Designing a minibinder for a MoaD/ThiS family protein

The target is a MoaD/ThiS family protein from the TACK group.

Target sequence: MKLTILFFSLFREYLGVDKIELDFNNPVSLREVLDFIDSRFNGKLSKLILNRDGSLRSDVHIVVNMNRINPMDSSKIILSDGDVIAILPAPAGG

Starting binder sequence: DLLKALKGYIKRLKRLIKKKLKKGEEVTDEQLGIVKNIVEIASKDLNEYVKKNKIKPEEEKLIKELRKEMKELFEKVKELQEKNEKKKQ

A model of the two together, with the target as the first chain:
Amino acid sequence: MKLTILFFSLFREYLGVDKIELDFNNPVSLREVLDFIDSRFNGKLSKLILNRDGSLRSDVHIVVNMNRINPMDSSKIILSDGDVIAILPAPAGG
Amino acid sequence: DLLKALKGYIKRLKRLIKKKLKKGEEVTDEQLGIVKNIVEIASKDLNEYVKKNKIKPEEEKLIKELRKEMKELFEKVKELQEKNEKKKQ
């Protein structure tokens, strides 16, 4: 099962990476993928996207394909082969 | 690697929208807003890439194709937003 994670704008610059390609032999949740990536970046991802209480910052969107995801639901989101997870800033003015 | 990442994502978004429409499924206003935002951000990141780098000949073709695909997706989003707006009347 192949997944692509894309970072845009300031997230791309801060993390120093455009994309991450992952290949799992088993089904994984969005939560498991985010935790895996955050560990790889020594907690830098969670510092960029989460408030201290663990909620998503209001200026961040996490998108699976074209669906915006609430991180509180991330353990319920099971990923499929070829899914794209995008991390991007929320629209200007918001 | 930015160009490949953007091209792959834009193509996937176009395919998902096309698939939903073939099944008679609605692309929601929230989904359309997200796709529009993605196209806008991708265009901005592409423009910055072009400003900051010397563009190789093979990249010129990829950039032209990518801009065309982003424009097409943006226009499709606008079309669907208009259709959804009429349904609310």
């Amino acid at each position: 099962m192949k997944l692509t994670i894309l970072f845009f704008s300031l997230f791309r610059e801060y993390l120093g990476v455009d994309k991450i390609e992952l290949d799992f032999n088993n089904p994984v949740s969005l939560r498991e993928v985010l935790d895996f990536i955050d560990s790889r970046f020594n907690g830098k991802l969670s510092k960029l996207i989460l408030n201290r209480d663990g909620s998503l910052r209001s200026d961040v969107h996490i998108v699976v394909n074209m669906n915006r995801i609430n991180p509180m639901d991330s353990s319920k989101i099971i990923l499929s082969d070829g899914d794209v997870i995008a991390i991007l800033p929320a629209p200007a003015g918001g | 690697d930015l160009l490949k990442a953007l091209k792959g994502y834009i193509k996937r978004l176009k395919r998902l929208i096309k698939k939903k429409l073939k099944k008679g499924e609605e692309v929601t206003d929230e989904q359309l807003g997200i796709v529009k935002n993605i196209v806008e951000i991708a265009s901005k990141d592409l423009n910055e890439y072009v400003k900051k780098n010397k563009i190789k000949p093979e990249e010129e073709k990829l950039i032209k194709e990518l801009r065309k695909e982003m424009k097409e997706l943006f226009e499709k989003v606008k079309e669907l937003q208009e259709k959804n707006e009429k349904k609310k009347q």

All structures and binding effects here are computed predictions, and experiments might show something different.

In what direction, if any, would the binder changes D1->E/D45->T move binding to the target?

Prediction: No direction; it stays about level, and the starting design remains the running best. In binder helix 2, D45 hydrogen-bonds to target S9 and forms a salt bridge with target R12, and neutral threonine does neither. At the binder's tip, E1 puts a negative charge near target D18. The contacts do not explain why this costs so little.

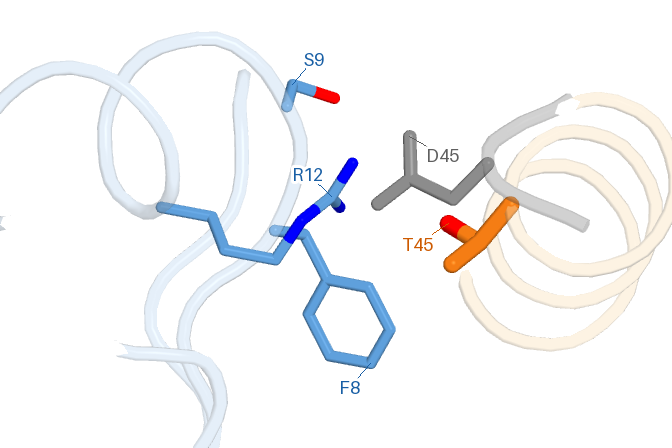
D45->T beside target F8, S9 and R12, with the old side chain gray, the new one orange and target residues blue. The close-ups each come from a single predicted structure, whose polar contacts are dashed; the text goes by what most predictions agree on, which may be fewer bonds.

If we make A5->I/L16->V, do we lose affinity?

Prediction: No, affinity is about the same, and the mutant is set aside. In helix 1, the larger I5 reaches target L6 and D18 as well as K19, while position 16 shifts from target N65 to M66. Binder L2 and Y9 each lose a hydrogen bond, which may offset the added packing.

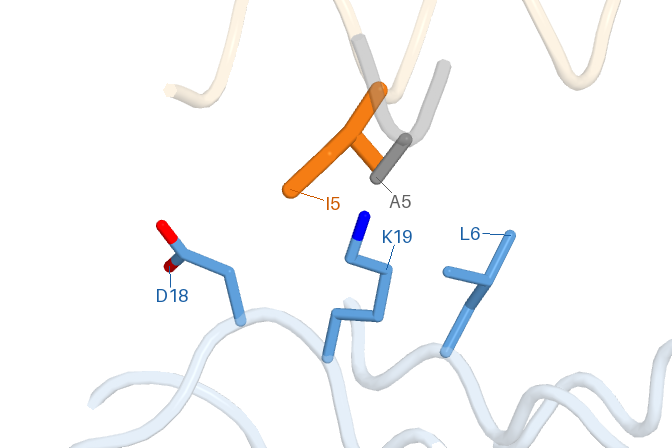
A5->I beside target L6, D18 and K19.

Can you tell whether R12->L/L16->F/Q31->Y/I41->R compromises binding?

Prediction: It does, severely, and the mutant cannot be placed reliably on the target. Binder I41 had rested against target F8, L88 and P89, a nonpolar patch that probably suits arginine poorly. The changes also replace the binder's partners for target D83 and N67, so no single one can be blamed.

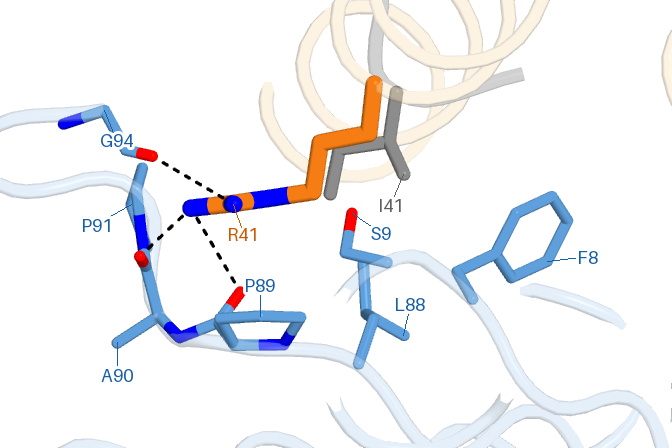
I41->R beside target F8, S9, L88, P89 and P91.

Which way, if any, would Y9->S/I17->L/D45->N/E48->K move binding?

Prediction: Sharply downward, with no dependable bound structure. In the running best, Y9 of helix 1 lies across target L6, F8, N65, V84 and A86. Serine is too small to cover that surface, and N45 lacks the charge to pair with target R12. Both are plausible causes, though neither is tested alone.

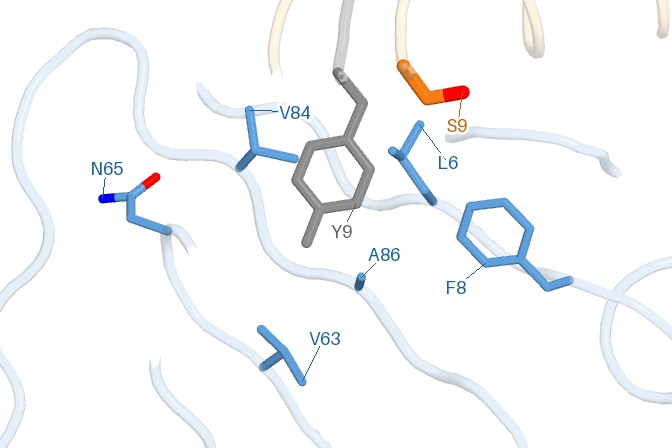
Y9->S beside target L6, F8, N65, V84 and A86.

If we make I34->T, does affinity suffer?

Prediction: No, we gain affinity, and this mutant becomes the running best. In helix 2, I34 lies against target V63, M66 and R68. Threonine keeps V63 and M66 but leaves R68, and binder I17 also parts from M66. A smaller, more polar residue may sit more comfortably beside the charged R68, although no new contact accounts for the gain.

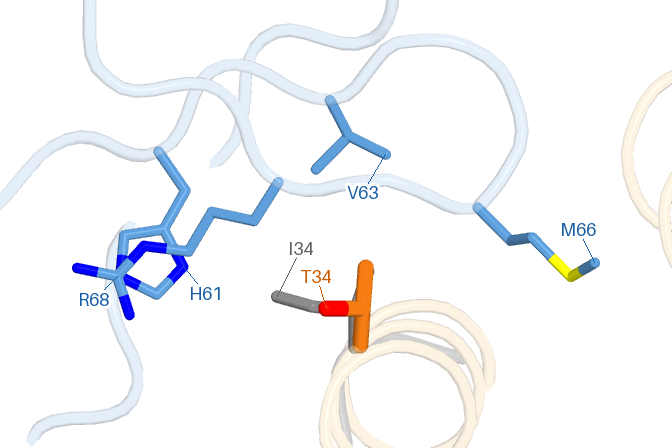
I34->T beside target H61, V63, M66 and R68.

Does K56->S compromise binding?

Prediction: No, binding is intact but no better, so the running best stands. Position 56 lies in a binder loop, where neither lysine nor serine makes lasting contact with the target.

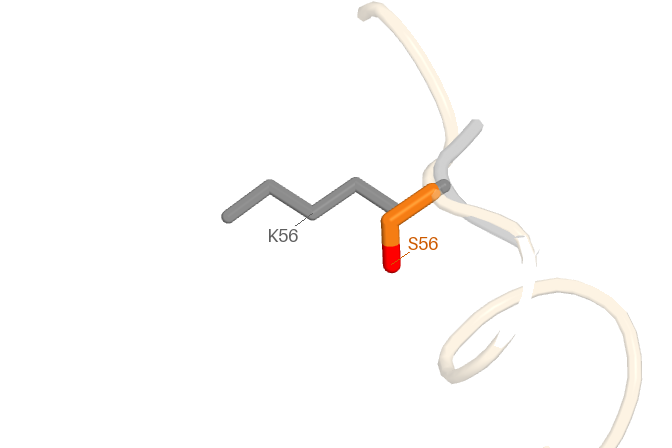
K56->S, with no target residue near enough to draw.

In what direction, if any, would R12->E/L13->F/L16->F/V35->F move binding?

Prediction: Far downward, and how the mutant would dock is uncertain. Binder R12 had paired with target D83, which glutamate would tend to repel. Binder L13, L16 and V35 had fitted around target N65 and M66, where three aromatic rings may be too bulky.

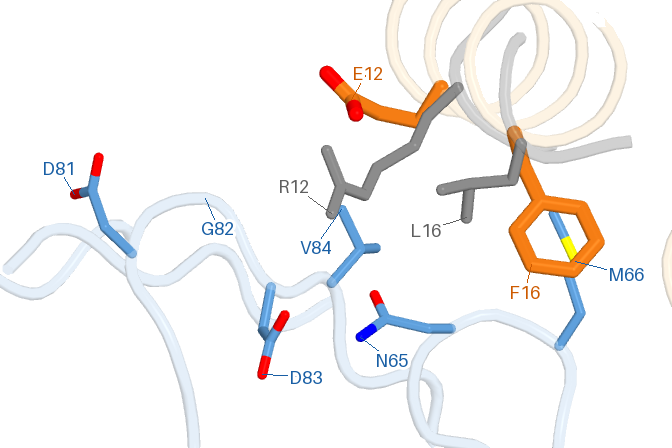
R12->E/L16->F beside target N65, M66, G82, D83 and V84.

If we make R12->L/L16->R/N37->I/I41->V, do we lose affinity?

Prediction: No, affinity is roughly kept, and the changes are not carried forward. Binder L12 gives up the salt bridge to target D83, but R16, one helical turn along, takes it over, which may compensate. In helix 2, I37 touches target H61 as well as P91, and V41 keeps isoleucine's nonpolar partners.

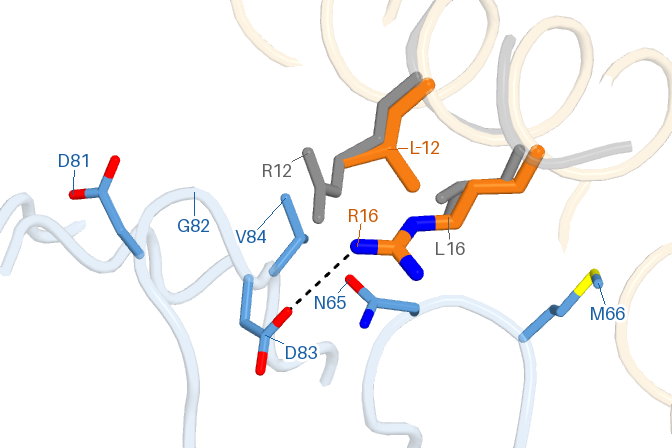
R12->L/L16->R beside target N65, M66, G82, D83 and V84.

Can you tell whether R12->K/I41->V compromises binding?

Prediction: It doesn't; it strengthens it, and both changes enter the running best. Binder K12 still meets target V84 and the G82 backbone, but drops the bonds to N65 and D83. Binder V41 still covers target F8, L88 and P89, while nearby binder N37 gains a hydrogen bond to the P89 backbone and L16 reaches target M66. Smaller side chains may let the helices settle better, but the credit cannot be divided.

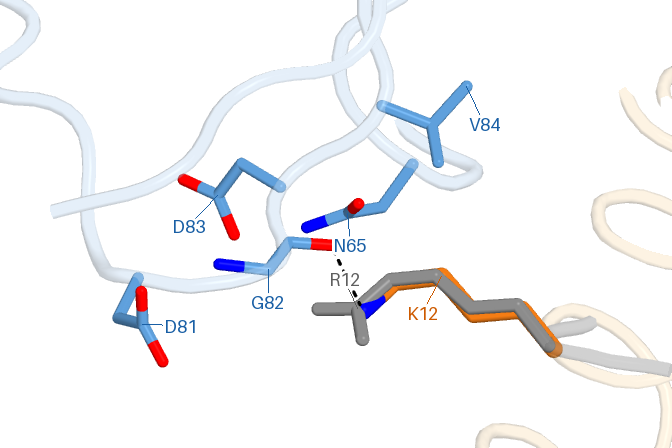
R12->K beside target N65, G82, D83 and V84.

Where, if anywhere, would D1->L/L6->F/N37->D/V41->I move binding?

Prediction: Downward. Binder F6 and I41 keep their predecessors' partners, and L1 only grazes target D18. Aspartate at 37, however, cannot donate asparagine's hydrogen bond to the backbone of target P89. That loss may contribute, as may binder L16 slipping off target M66.

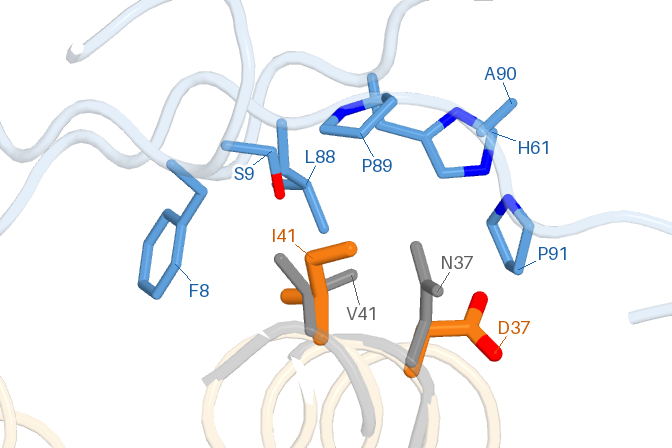
V41->I/N37->D beside target F8, L88, P89 and P91.

If we make L2->F/L16->P/K20->F/D45->H, do we give up affinity?

Prediction: Yes, affinity falls, although binder F2 gains contact with target F8. Binder H45 keeps a hydrogen bond to the target S9 backbone but loses the salt bridge to target R12, and position 20 lets go of target M66. Proline may also distort helix 1.

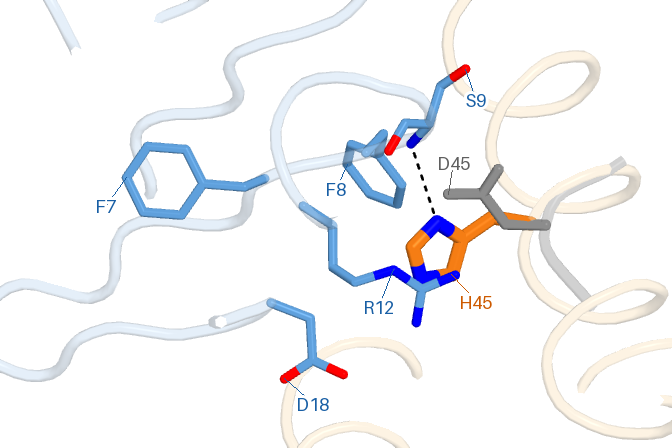
D45->H beside target F8, S9, R12 and D18.

Does T34->W/V41->T compromise binding?

Prediction: Yes, binding is badly compromised. Binder W34 spreads over target H61, V63, R68 and L88, yet the polar T41 retains only target F8, and binder N37 loses target P89 and P91. The large ring may prop helix 2 away, or threonine may serve the nonpolar patch poorly. More contact at one position need not improve the whole interface.

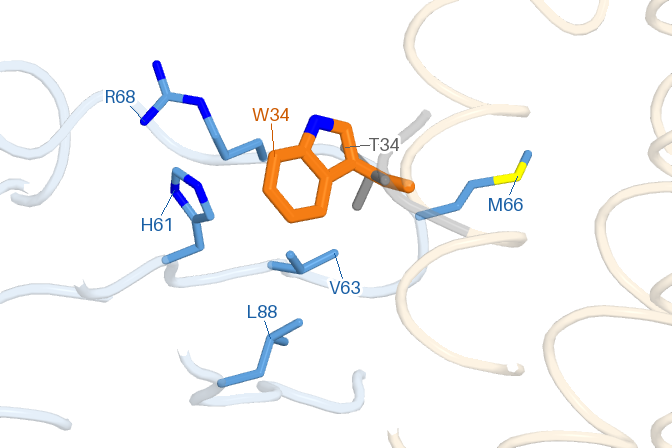
T34->W beside target H61, V63, M66, R68 and L88.

In what direction, if any, would L6->F/Q31->H/N37->P/V41->E move binding?

Prediction: Downward. Binder F6 and H31 preserve the earlier contacts, but P37 loses the hydrogen bond to target P89 and may strain helix 2. Binder E41 gains a hydrogen bond to target S9 while pressing a charge against F8, L88 and P89, probably a poor trade.

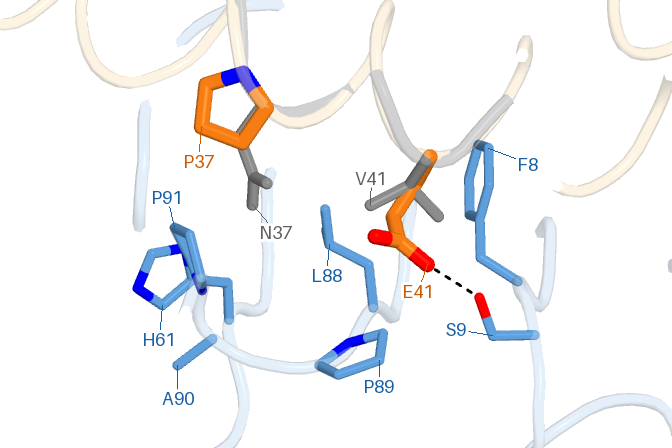
V41->E/N37->P beside target F8, S9, L88, P89 and P91.

If we make A5->N/E30->D/Q31->R/A42->S, do we lose affinity?

Prediction: No, affinity holds about steady, and the running best is unchanged. Binder N5 adds packing against target L6 and K19 and a hydrogen bond to the latter. Binder R31 meets target M66 and N67 as glutamine did, while positions 30 and 42 hardly engage the target before or after. The added contacts bring no clear benefit in this combination.

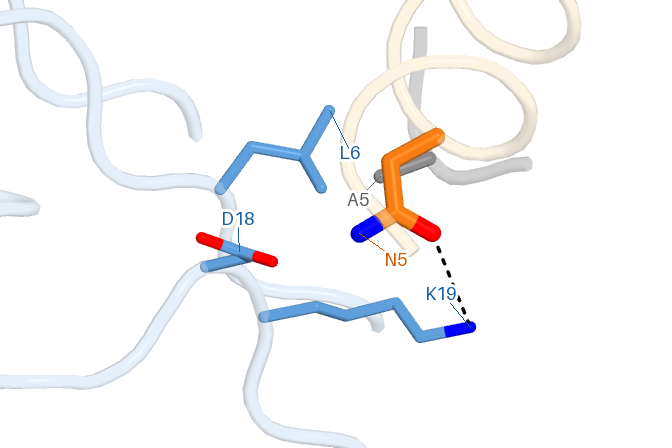
A5->N beside target L6, D18 and K19.

Can you tell whether L13->F compromises binding?

Prediction: Yes, and by a wide margin. In helix 1, leucine nestles against target M66, whereas phenylalanine loses it and only brushes target L6 and N65. Hydrogen bonds from binder Y9, K12 and N37 to the target backbone also vanish. Despite a few new contacts elsewhere, the ring seems to fit poorly enough to unsettle both helices.

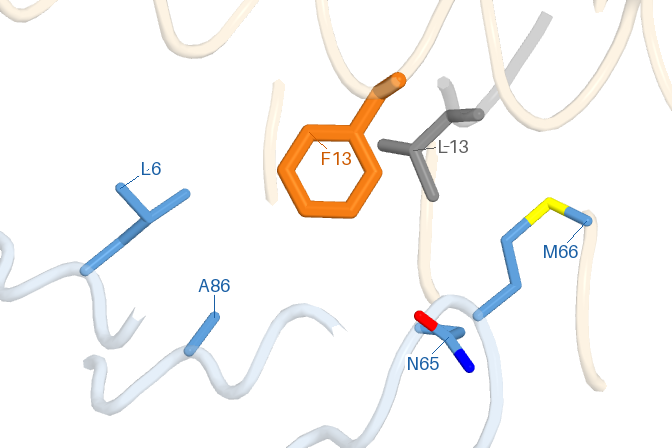
L13->F beside target L6, N65, M66 and A86.

Which way, if any, would D1->S/A5->N/V50->I/E69->A move binding?

Prediction: Upward, making this mutant the running best. An amide can both donate and accept hydrogen bonds, and binder N5 now bonds to target D18 and K19. Serine at position 1 removes an acidic side chain near D18, while binder I50 and A69, in helices 2 and 3, stay off the target. Since A5->N also appeared in a neutral mutant, the gain may depend on its companions.

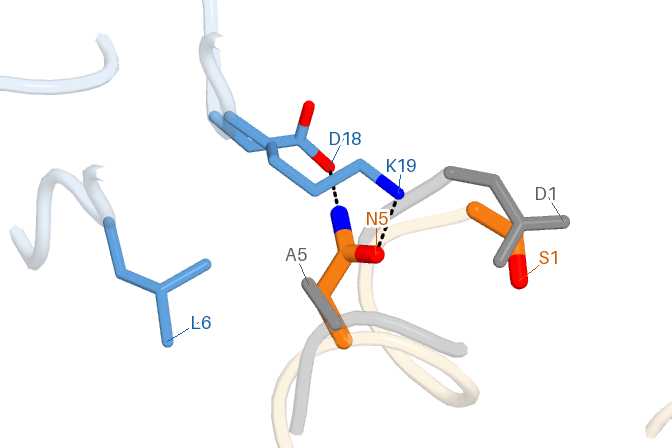
A5->N/D1->S beside target L6, D18 and K19.

If we make N5->E/Q31->S, do we lose affinity?

Prediction: Yes, affinity drops. Binder E5 forms a salt bridge with target K19 but loses the hydrogen bond to D18 and the contact with target L6. Binder S31 seems too short to hold target M66 and N67 as glutamine did. Either change could be responsible.

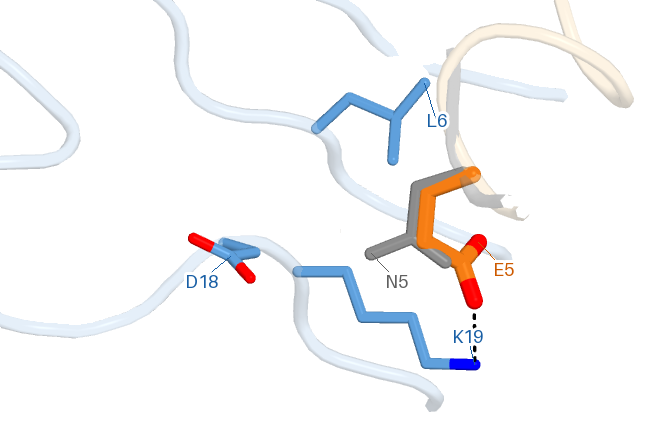
N5->E beside target L6, D18 and K19.

Does V41->F/D45->S compromise binding?

Prediction: Yes, binding weakens, and the running best stays. Binder F41 meets the same nonpolar patch as valine, but S45 loses the bonds to target S9 and R12, and binder N5 parts from target K19. Because D45->T shed those bonds at little cost in an earlier mutant, the extra bulk at 41 may share the blame.

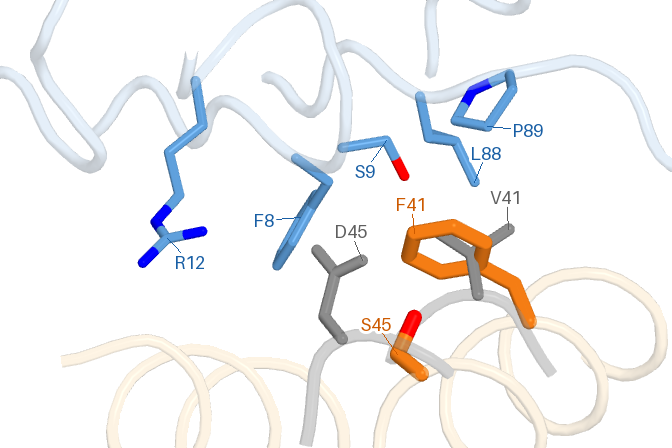
V41->F/D45->S beside target F8, S9, R12, L88 and P89.

The best design overall carries D1->S/A5->N/R12->K/I34->T/I41->V/V50->I/E69->A. It is predicted to bind far better than the starting design, and its interface is modelled with confidence.

Final binder sequence: SLLKNLKGYIKKLKRLIKKKLKKGEEVTDEQLGTVKNIVEVASKDLNEYIKKNKIKPEEEKLIKELRKAMKELFEKVKELQEKNEKKKQ

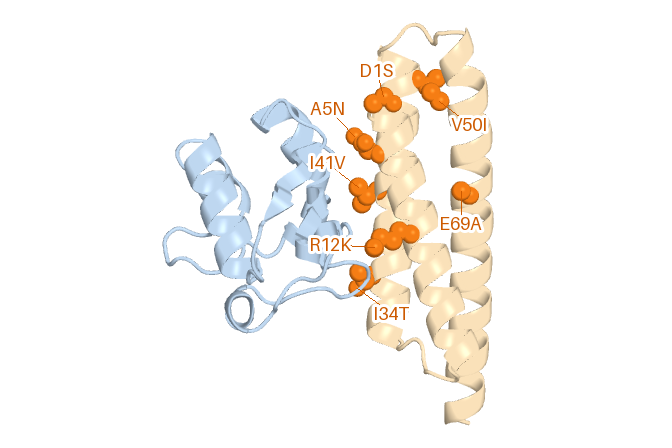
The whole final complex, with the target pale blue, the binder pale orange and side chains that differ from the start as orange spheres.

Against this target, the predictions favor two helices with a closely fitted nonpolar center and polar edges. On binder helix 1, they favor tyrosine at 9 across target L6, F8, V84 and A86, and leucine at 13 against target M66. Around these, the preferred combination has asparagine at 5 bonding to target D18 and K19, and lysine at 12 reaching the target G82 backbone.

On binder helix 2, they favor a small threonine at 34 against target V63 and a compact, nonpolar valine at 41 against target F8, L88 and P89. These go with a side chain at 31 long enough to bond to target N67, a hydrogen-bond donor at 37 for the target P89 backbone, and aspartate at 45 for target S9 and R12, though that aspartate appears replaceable.

The predictions argue against phenylalanine at binder position 13, which, like threonine at 34, is judged from a single change. Less certainly, because the changes come in groups, they disfavor shrinking Y9, an acid at 12, a large ring at 34, charged, polar or bulky residues at 41, and proline within either helix.